Designing a minibinder against a bacterial GNAT acetyltransferase

How can a small helical protein cover a surface where hydrocarbon and charge lie side by side? This site, on a bacterial acetyltransferase of the GNAT family, sets prolines and leucines among arginines and other polar residues, so a binder must fit the nonpolar parts while accommodating the charges. All structures and binding effects described here are computed, not measured.

The target: MSTRQTESGCEFRPARPDDFAAVLALNEAAVPHVNSIGEDVLARLAEQAFHFEVAVAKEIAGFVLALPSGVEYASENYRWFSARYDRFVYVDRVVVAEPSIGTGIGRQLYERLMARSVENAPVLTCEVNLHPPNPRSLAFHRRLGFEEVGQQLTTGGTKRVCMLSRRLDGE

The starting binder, 65 residues long: MSEERLRELVEEAAARVRASRRARGEPLDDEEKEDIIIALEIIGRSGVESEAEFYRLAAEAYRLP

This is the structural model for those sequences.
């Protein structure tokens, strides 16, 4: 086994402002499975975040951004969960660079988030598109233990999303 | 729709995904086959209004002809 590959894998660390250009580029590449955002929106999300980590290889290979319950955030999906859960961690987006898909980075981003979240809330929440469908993400989140807890029509009825939750307080 | 009918629809759609990938020279591996079943079951259990809607979503998800 090559020593370079046994040291492989990404460094996982909090995102910094110097990362934002790369994060925005990754986010754009994932449209329409996530919405497009600008630097000002990302900066505000970063200030509100419970957790905002990047996976770094030669360059940023992925990121996850999660918000706590109780913040002001004008997402129809965030509000859906706020109406139903007192305390939760909301995964606003998770993105892995296309060349890095299938390498375990998304799972590692989530495992680190879950480890931090367990002391903060009983449930982790997110949504995944059913229309337009995102089958890779649907299977991915199911394998991570998420279950459907509802659906919502958003964006003026042009999108349908699957509302997902994962209990963090189970054994 | 019944659980048995849903299983039939998922299996039918999955077979079409497998055939499409073989036709492109990109056959599915075992993990991909499992993921396709998982995703199609989620789509089918998500309250689709008809079998036609299920097939439309499956075709869009996997770019079926």
């Amino acid at each position: 086994m090559s020593t370079r590959q046994t040291e492989s894998g990404c460094e996982f660390r909090p995102a910094r402002p110097d990362d934002f250009a790369a994060v925005l580029a990754l986010n754009e590449a994932a449209v329409p499975h996530v919405n497009s955002i600008g630097e000002d929106v990302l900066a505000r999300l970063a200030e509100q975040a419970f957790h905002f980590e990047v996976a770094v290889a030669k360059e940023i290979a992925g990121f996850v951004l999660a918000l706590p319950s109780g913040v002001e955030y004008a997402s129809e999906n965030y509000r859906w969960f706020s109406a139903r859960y007192d305390r939760f961690v909301y995964v606003d987006r998770v993105v892995v660079a296309e060349p890095s898909i299938g390498t375990g980075i998304g799972r590692q981003l989530y495992e680190r988030l879950m480890a931090r979240s367990v002391e903060n809330a009983p449930v982790l929440t997110c949504e995944v598109n059913l229309h337009p469908p995102n089958p890779r993400s649907l299977a991915f989140h199911r394998r991570l233990g998420f279950e459907e807890v509802g659906q919502q029509l958003t964006t003026g009825g042009t999108k349908r999303v699957c509302m997902l939750s994962r209990r963090l307080d189970g054994e | 729709m019944s659980e048995e009918r849903l299983r039939e629809l998922v299996e039918e759609a999955a077979a079409r995904v497998r055939a499409s990938r073989r036709a492109r020279g990109e056959p599915l591996d075992d993990e991909e086959k499992e993921d396709i079943i998982i995703a199609l079951e989620i789509i089918g259990r998500s309250g689709v209004e008809s079998e036609a809607e299920f097939y439309r979503l499956a075709a869009e998800a996997y770019r079926l002809p």

The binder meets the target through its second and third helices. Each variant is compared with the baseline, the best design up to that point. Residues numbered above 100 belong to the target, and all others to the binder.

1. Against the target, D35S makes for a much worse predicted binder. Asp35, in helix 2, rests on the target's Ala139 and forms a salt bridge with Arg143; with serine, no reliable complex emerges. A short, neutral side chain presumably cannot replace that charge pairing.

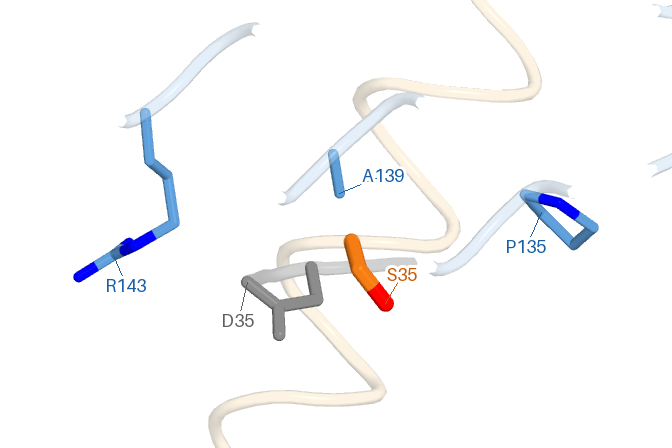
D35S near the target's Pro135, Ala139 and Arg143, with the old side chain gray, the new one orange and target residues blue. The close-ups each come from a single predicted structure, whose polar contacts are dashed; only those that persist from model to model count as bonds in the text.

2. A13M with I42V is a predicted gain for binding and becomes the baseline. Position 13, in helix 1, has no lasting target contact before or after. Val42 keeps isoleucine's contacts with Leu138 and Arg142 and adds Glu148. Arg45 now meets Glu148 while nearing Arg142, Ser46 trades Leu130 for Cys162, and Ala61 leaves Pro133. The smaller valine may let helix 2 settle differently, but neither replacement is tested alone.

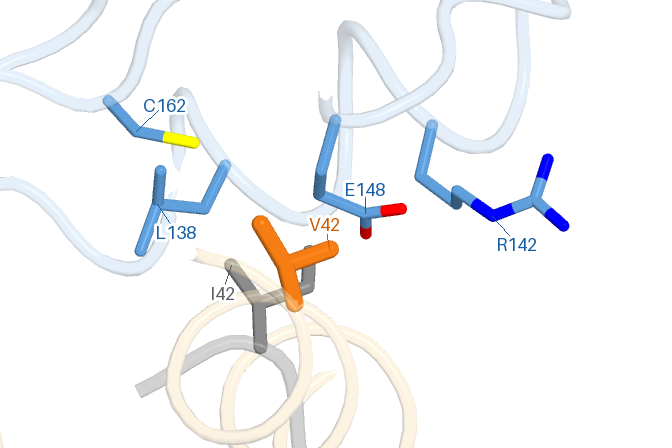
I42V beside the target's Leu138, Arg142, Glu148 and Cys162.

3. E34Q with R45Q likely disfavors complex formation strongly. In the baseline's helix 2, Glu34 pairs with the target's Arg143, and Arg45 lies against Glu148, near the like-charged Arg142. With both neutralized, no dependable pose is found, and their separate effects are unknown.

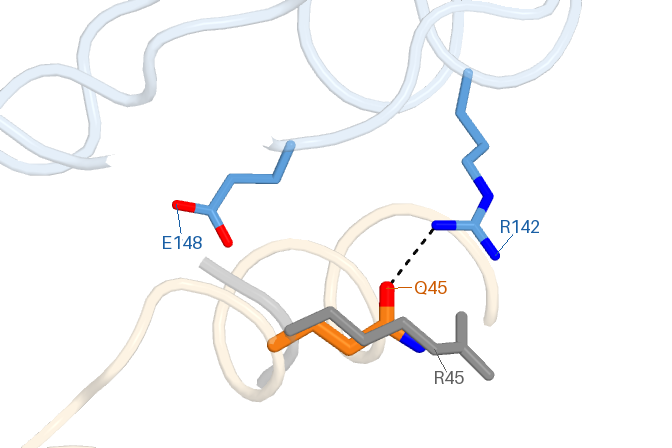
R45Q with the target's Arg142 and Glu148.

4. S46Q yields a far poorer binder in the prediction. Ser46, in helix 2, touches the target's Cys162 and hydrogen-bonds to Gln151, including through the backbone. The variant cannot be placed with confidence, perhaps because glutamine is too long for this close approach to the target's strands.

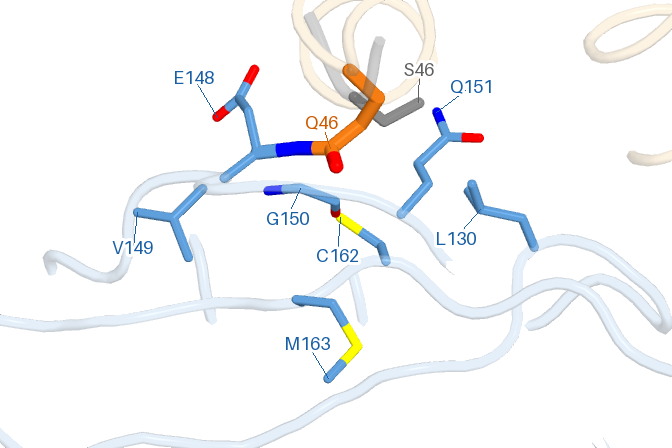
S46Q among the target's Leu130, Glu148, Gln151 and Cys162.

5. E41A with V42A is a large computed loss for binding. Glu41 only grazes the target's Glu148, whereas Val42 sits against Leu138, Arg142 and Glu148. No credible complex remains. Lost nonpolar bulk at position 42 is a plausible cause, though the pair does not isolate it.

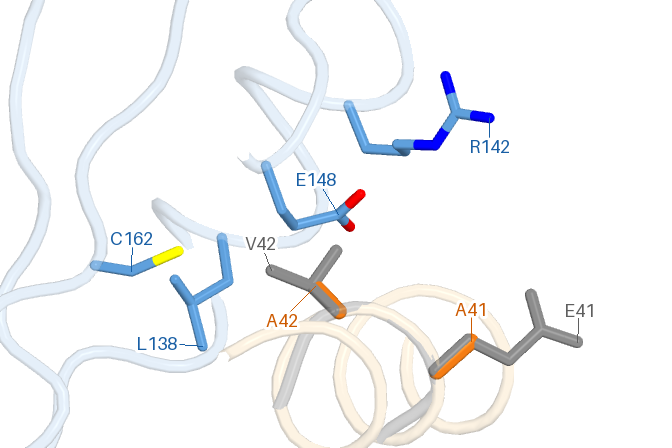
V42A and E41A, laid onto the earlier design's pose, near the target's Leu138, Arg142 and Glu148.

6. R56A likely favors complex formation, and it is carried into the baseline. Arg56, in helix 3, holds its positive charge close to the target's Arg160, while alanine makes no persistent target contact. Relief of repulsion is the natural inference: a replacement can help without adding an interaction of its own.

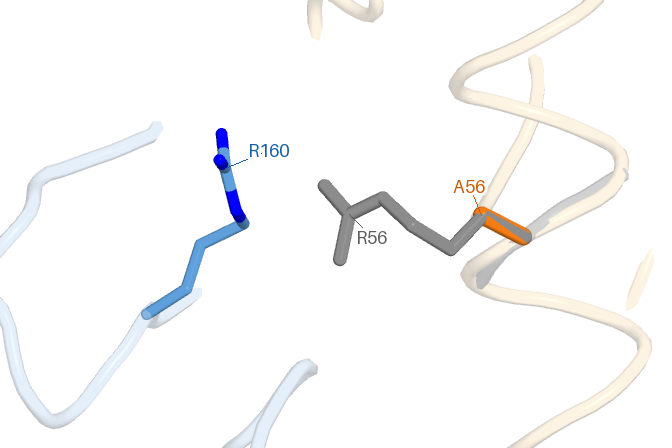
R56A opposite the target's Arg160.

7. I38A with Y62M is predicted to make a much worse binder. Ile38 spans Ala139, Arg142 and Arg143 on the target's helix, and Tyr62, in helix 3, covers Pro135. The variant has no trustworthy pose. Losing either the branched hydrocarbon or the aromatic ring could be responsible.

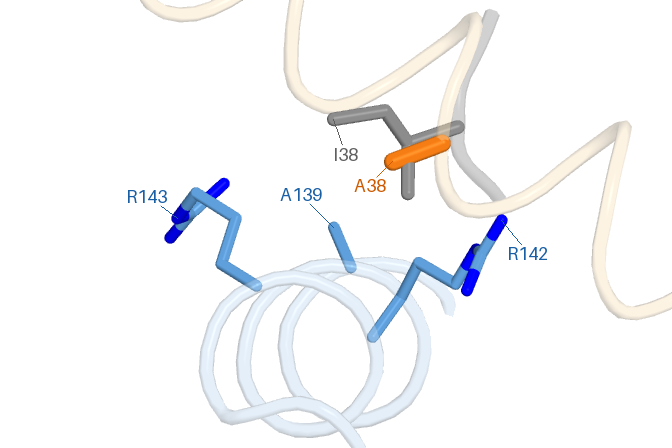
I38A facing the target's Ala139, Arg142 and Arg143.

8. S46Q, now on the baseline carrying Ala56, is a large predicted loss. This time a pose forms: glutamine keeps the backbone bond to Gln151 and the Cys162 contact and reaches Leu130 and Glu148, but lacks serine's additional bond to Gln151. Helix 3 rearranges its contacts, with Glu60 losing its hydrogen bond to His131, and Arg45 leaves Glu148. The longer side chain seems to disturb the surrounding fit.

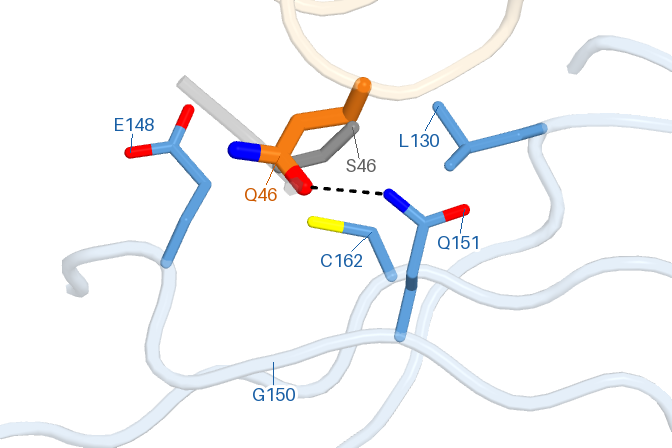
S46Q with the target's Leu130, Glu148, Gly150, Gln151 and Cys162.

9. A39E likely weighs heavily against complex formation. Ala39, in helix 2, sets its methyl group against the target's Pro135; with glutamate, no convincing pose appears. This nonpolar spot probably suits neither the extra bulk nor a buried charge.

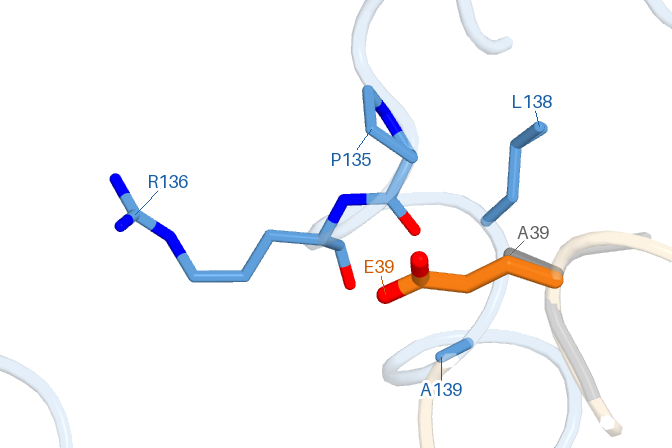
A39E, laid onto the earlier design's pose, by the target's Pro135, Arg136, Leu138 and Ala139.

10. Against the target, E60W makes for a far weaker modelled binder. Glu60, in helix 3, hydrogen-bonds to His131 and touches Pro133. Tryptophan lies against Pro132 and Pro133 but gives up His131, while Ser46 loses Cys162 and Leu57 loses Arg160. Covering the prolines apparently does not repay the lost polar interaction.

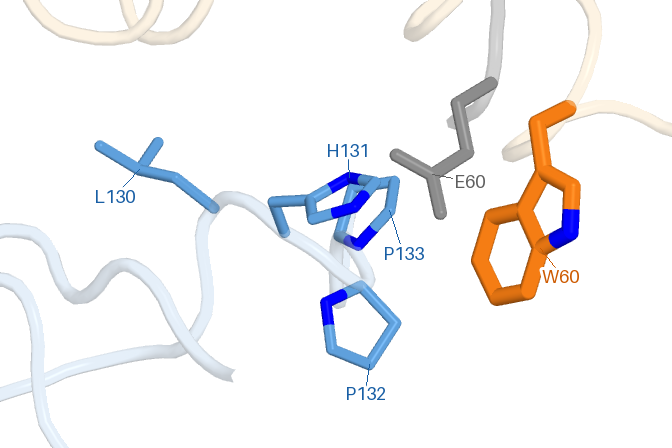
E60W near the target's His131, Pro132 and Pro133.

11. V48M with Y62I is a large computed loss for binding. Loop position 48 only brushes the target's Gln151 in either form. Ile62 still meets Pro135, but Ala61 loses that proline and Ser46 loses Cys162, while Ala39 gains Leu138. An aromatic face may suit proline better than a branched chain, although Met48 could also contribute.

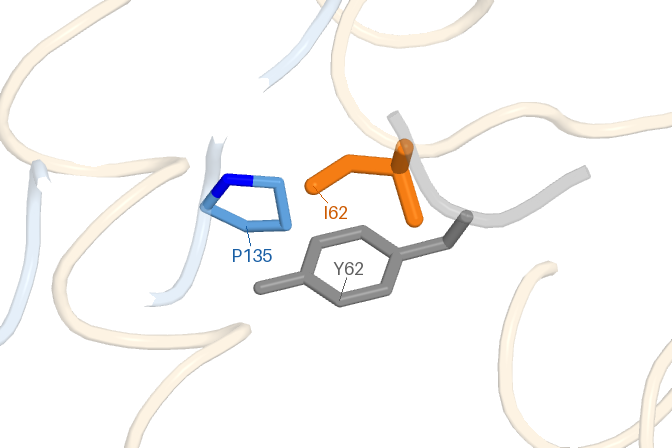
Y62I against the target's Pro135.

12. A39M with G47Q likely disfavors complex formation strongly. Ala39 contacts the target's Pro135, and Gly47, in the loop, skims Gln151; the variant has no reliable placement. Crowding at position 39 would fit both methionine and glutamate, but losing glycine's backbone freedom may also matter.

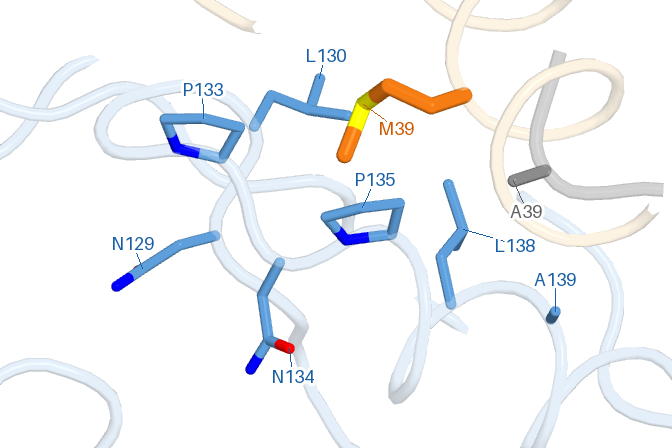
A39M among the target's Pro133, Pro135, Leu138 and Ala139.

13. E53Y with A61W, both in helix 3, gives a much poorer predicted binder. Tyr53 replaces a salt bridge to the target's Arg160 with a hydrogen bond and packing. Trp61 extends beyond alanine's Pro135 contact to Leu130, Pro133 and Leu138, and hydrogen-bonds to the Leu130 backbone. Meanwhile Ile43 loses Leu138, Leu57 loses Arg160 and Ser46 shifts off Cys162. Displacement by the large ring, the lost charge pair, or both may outweigh the added contact.

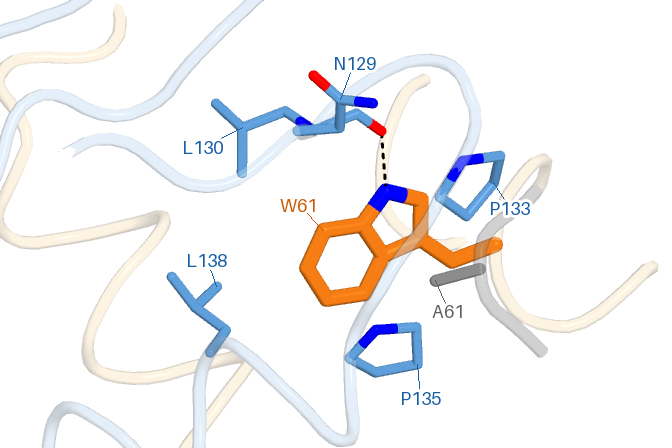
A61W with the target's Leu130, Pro133, Pro135 and Leu138.

14. V48L is about binding-neutral in the prediction, so the baseline stands. Valine lightly touches the target's Gln151, and leucine also grazes Arg160. Gly47 gains a backbone bond to Gln151 as Ser46 loses a hydrogen bond there, and Leu57 and Glu60 shed some packing. These changes may roughly cancel.

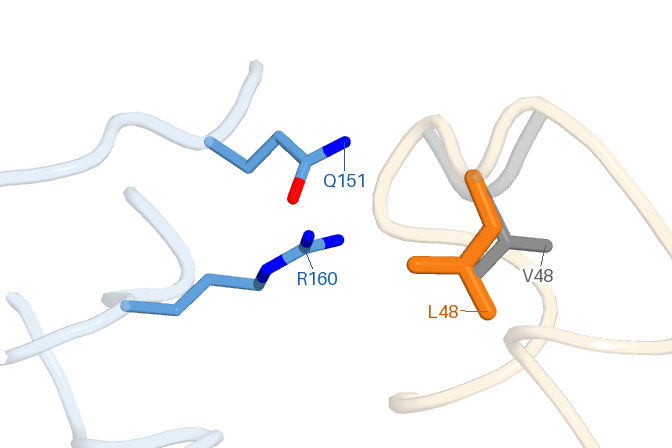
V48L near the target's Gln151 and Arg160.

15. L57M likely leaves complex formation much as it is, and is not kept. Leu57, in helix 3, leans on the target's Arg160; methionine reaches Leu130 instead, and Ser46 loses Cys162. One hydrophobic contact seems to substitute for another.

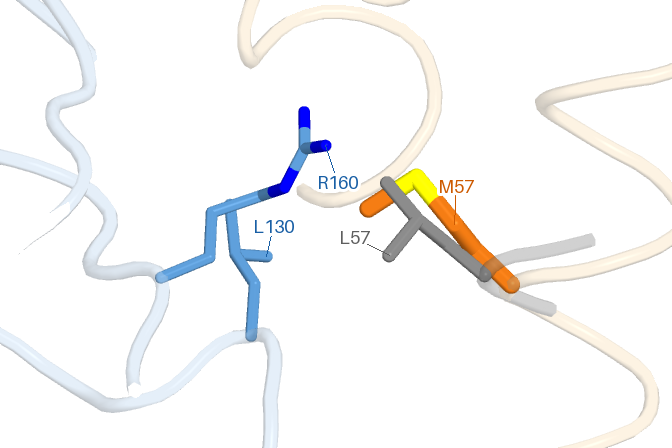
L57M with the target's Leu130 and Arg160.

16. D35Y with R45N makes for a far worse computed binder. The pair removes the charge of Asp35, partner to the target's Arg143, and shortens the side chain that reaches Glu148. No dependable complex results. This agrees with D35S in suggesting a need for the acid, though Asn45 may share responsibility.

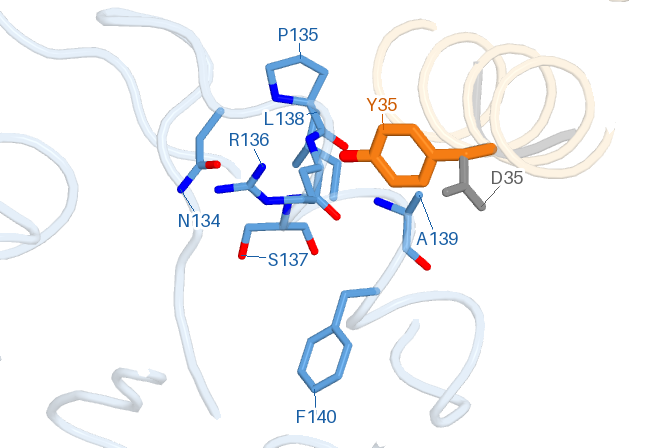
D35Y, laid onto the earlier design's pose, near the target's Pro135, Arg136 and Ala139.

17. E34I is predicted to be roughly binding-neutral and is not adopted. Glu34 lies along the target's Arg143 and forms a salt bridge, whereas isoleucine scarcely reaches it. That bridge appears dispensable, perhaps because Asp35 serves the same arginine.

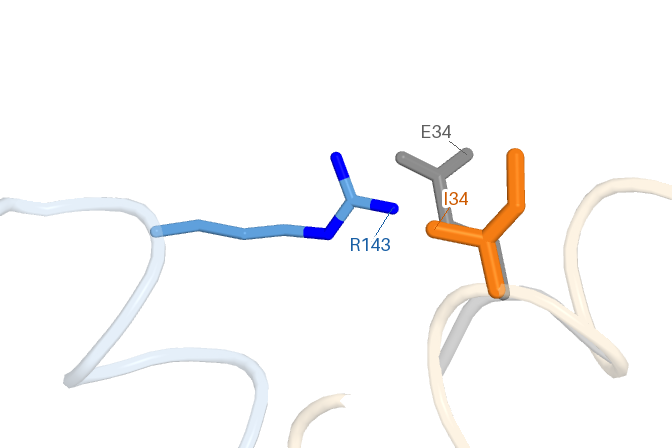
E34I beside the target's Arg143.

18. E31K with S46A likely disfavors complex formation, though less severely than the other losses. Glu31, in helix 2, hardly contacts the target's Arg143, but lysine brings a like charge close to it. Ala46 retains Cys162 and the backbone bond to Gln151, losing only the hydroxyl's bond, and Arg45 is no longer close to Arg142. The new repulsion, the missing hydroxyl or both could explain the result.

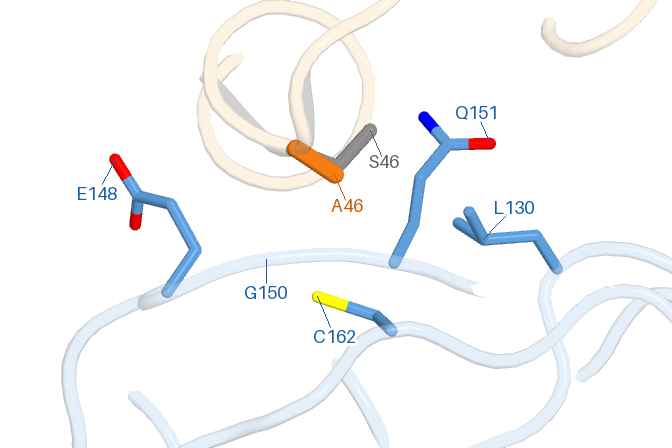
S46A with the target's Leu130, Glu148, Gln151 and Cys162.

The best design overall is variant 6, which carries A13M, I42V and R56A. It has a confidently modelled interface and is predicted to bind far better than the starting design.

Its sequence: MSEERLRELVEEMAARVRASRRARGEPLDDEEKEDIIIALEVIGRSGVESEAEFYALAAEAYRLP

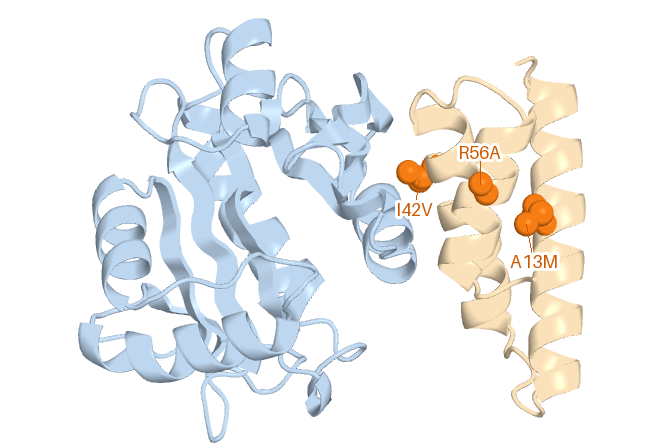
The final complex, with the target pale blue, the binder pale orange and side chains that differ from the start as orange spheres.

On helix 2, the predictions favor an acid at binder position 35 facing the target's Arg143, a small residue at 39 against Pro135, and a serine at 46 beside Gln151 and Cys162. Branched hydrophobic residues at 38 and 42 cover the target's helix from Leu138 to Arg143, although their support comes from paired replacements. On helix 3, the predictions favor glutamate at 60 for His131 and, less certainly, an acid at 53 for Arg160, with alanine at 61 and tyrosine at 62 over Pro135.

Positions 34, 48 and 57 each tolerate the hydrophobic replacement tried alone there. The predictions disfavor a positive charge at 56 near the target's Arg160, and possibly at 31 near Arg143. They also disfavor larger side chains at 39, 46, 60 and perhaps 61, even where these reach more of the target's surface.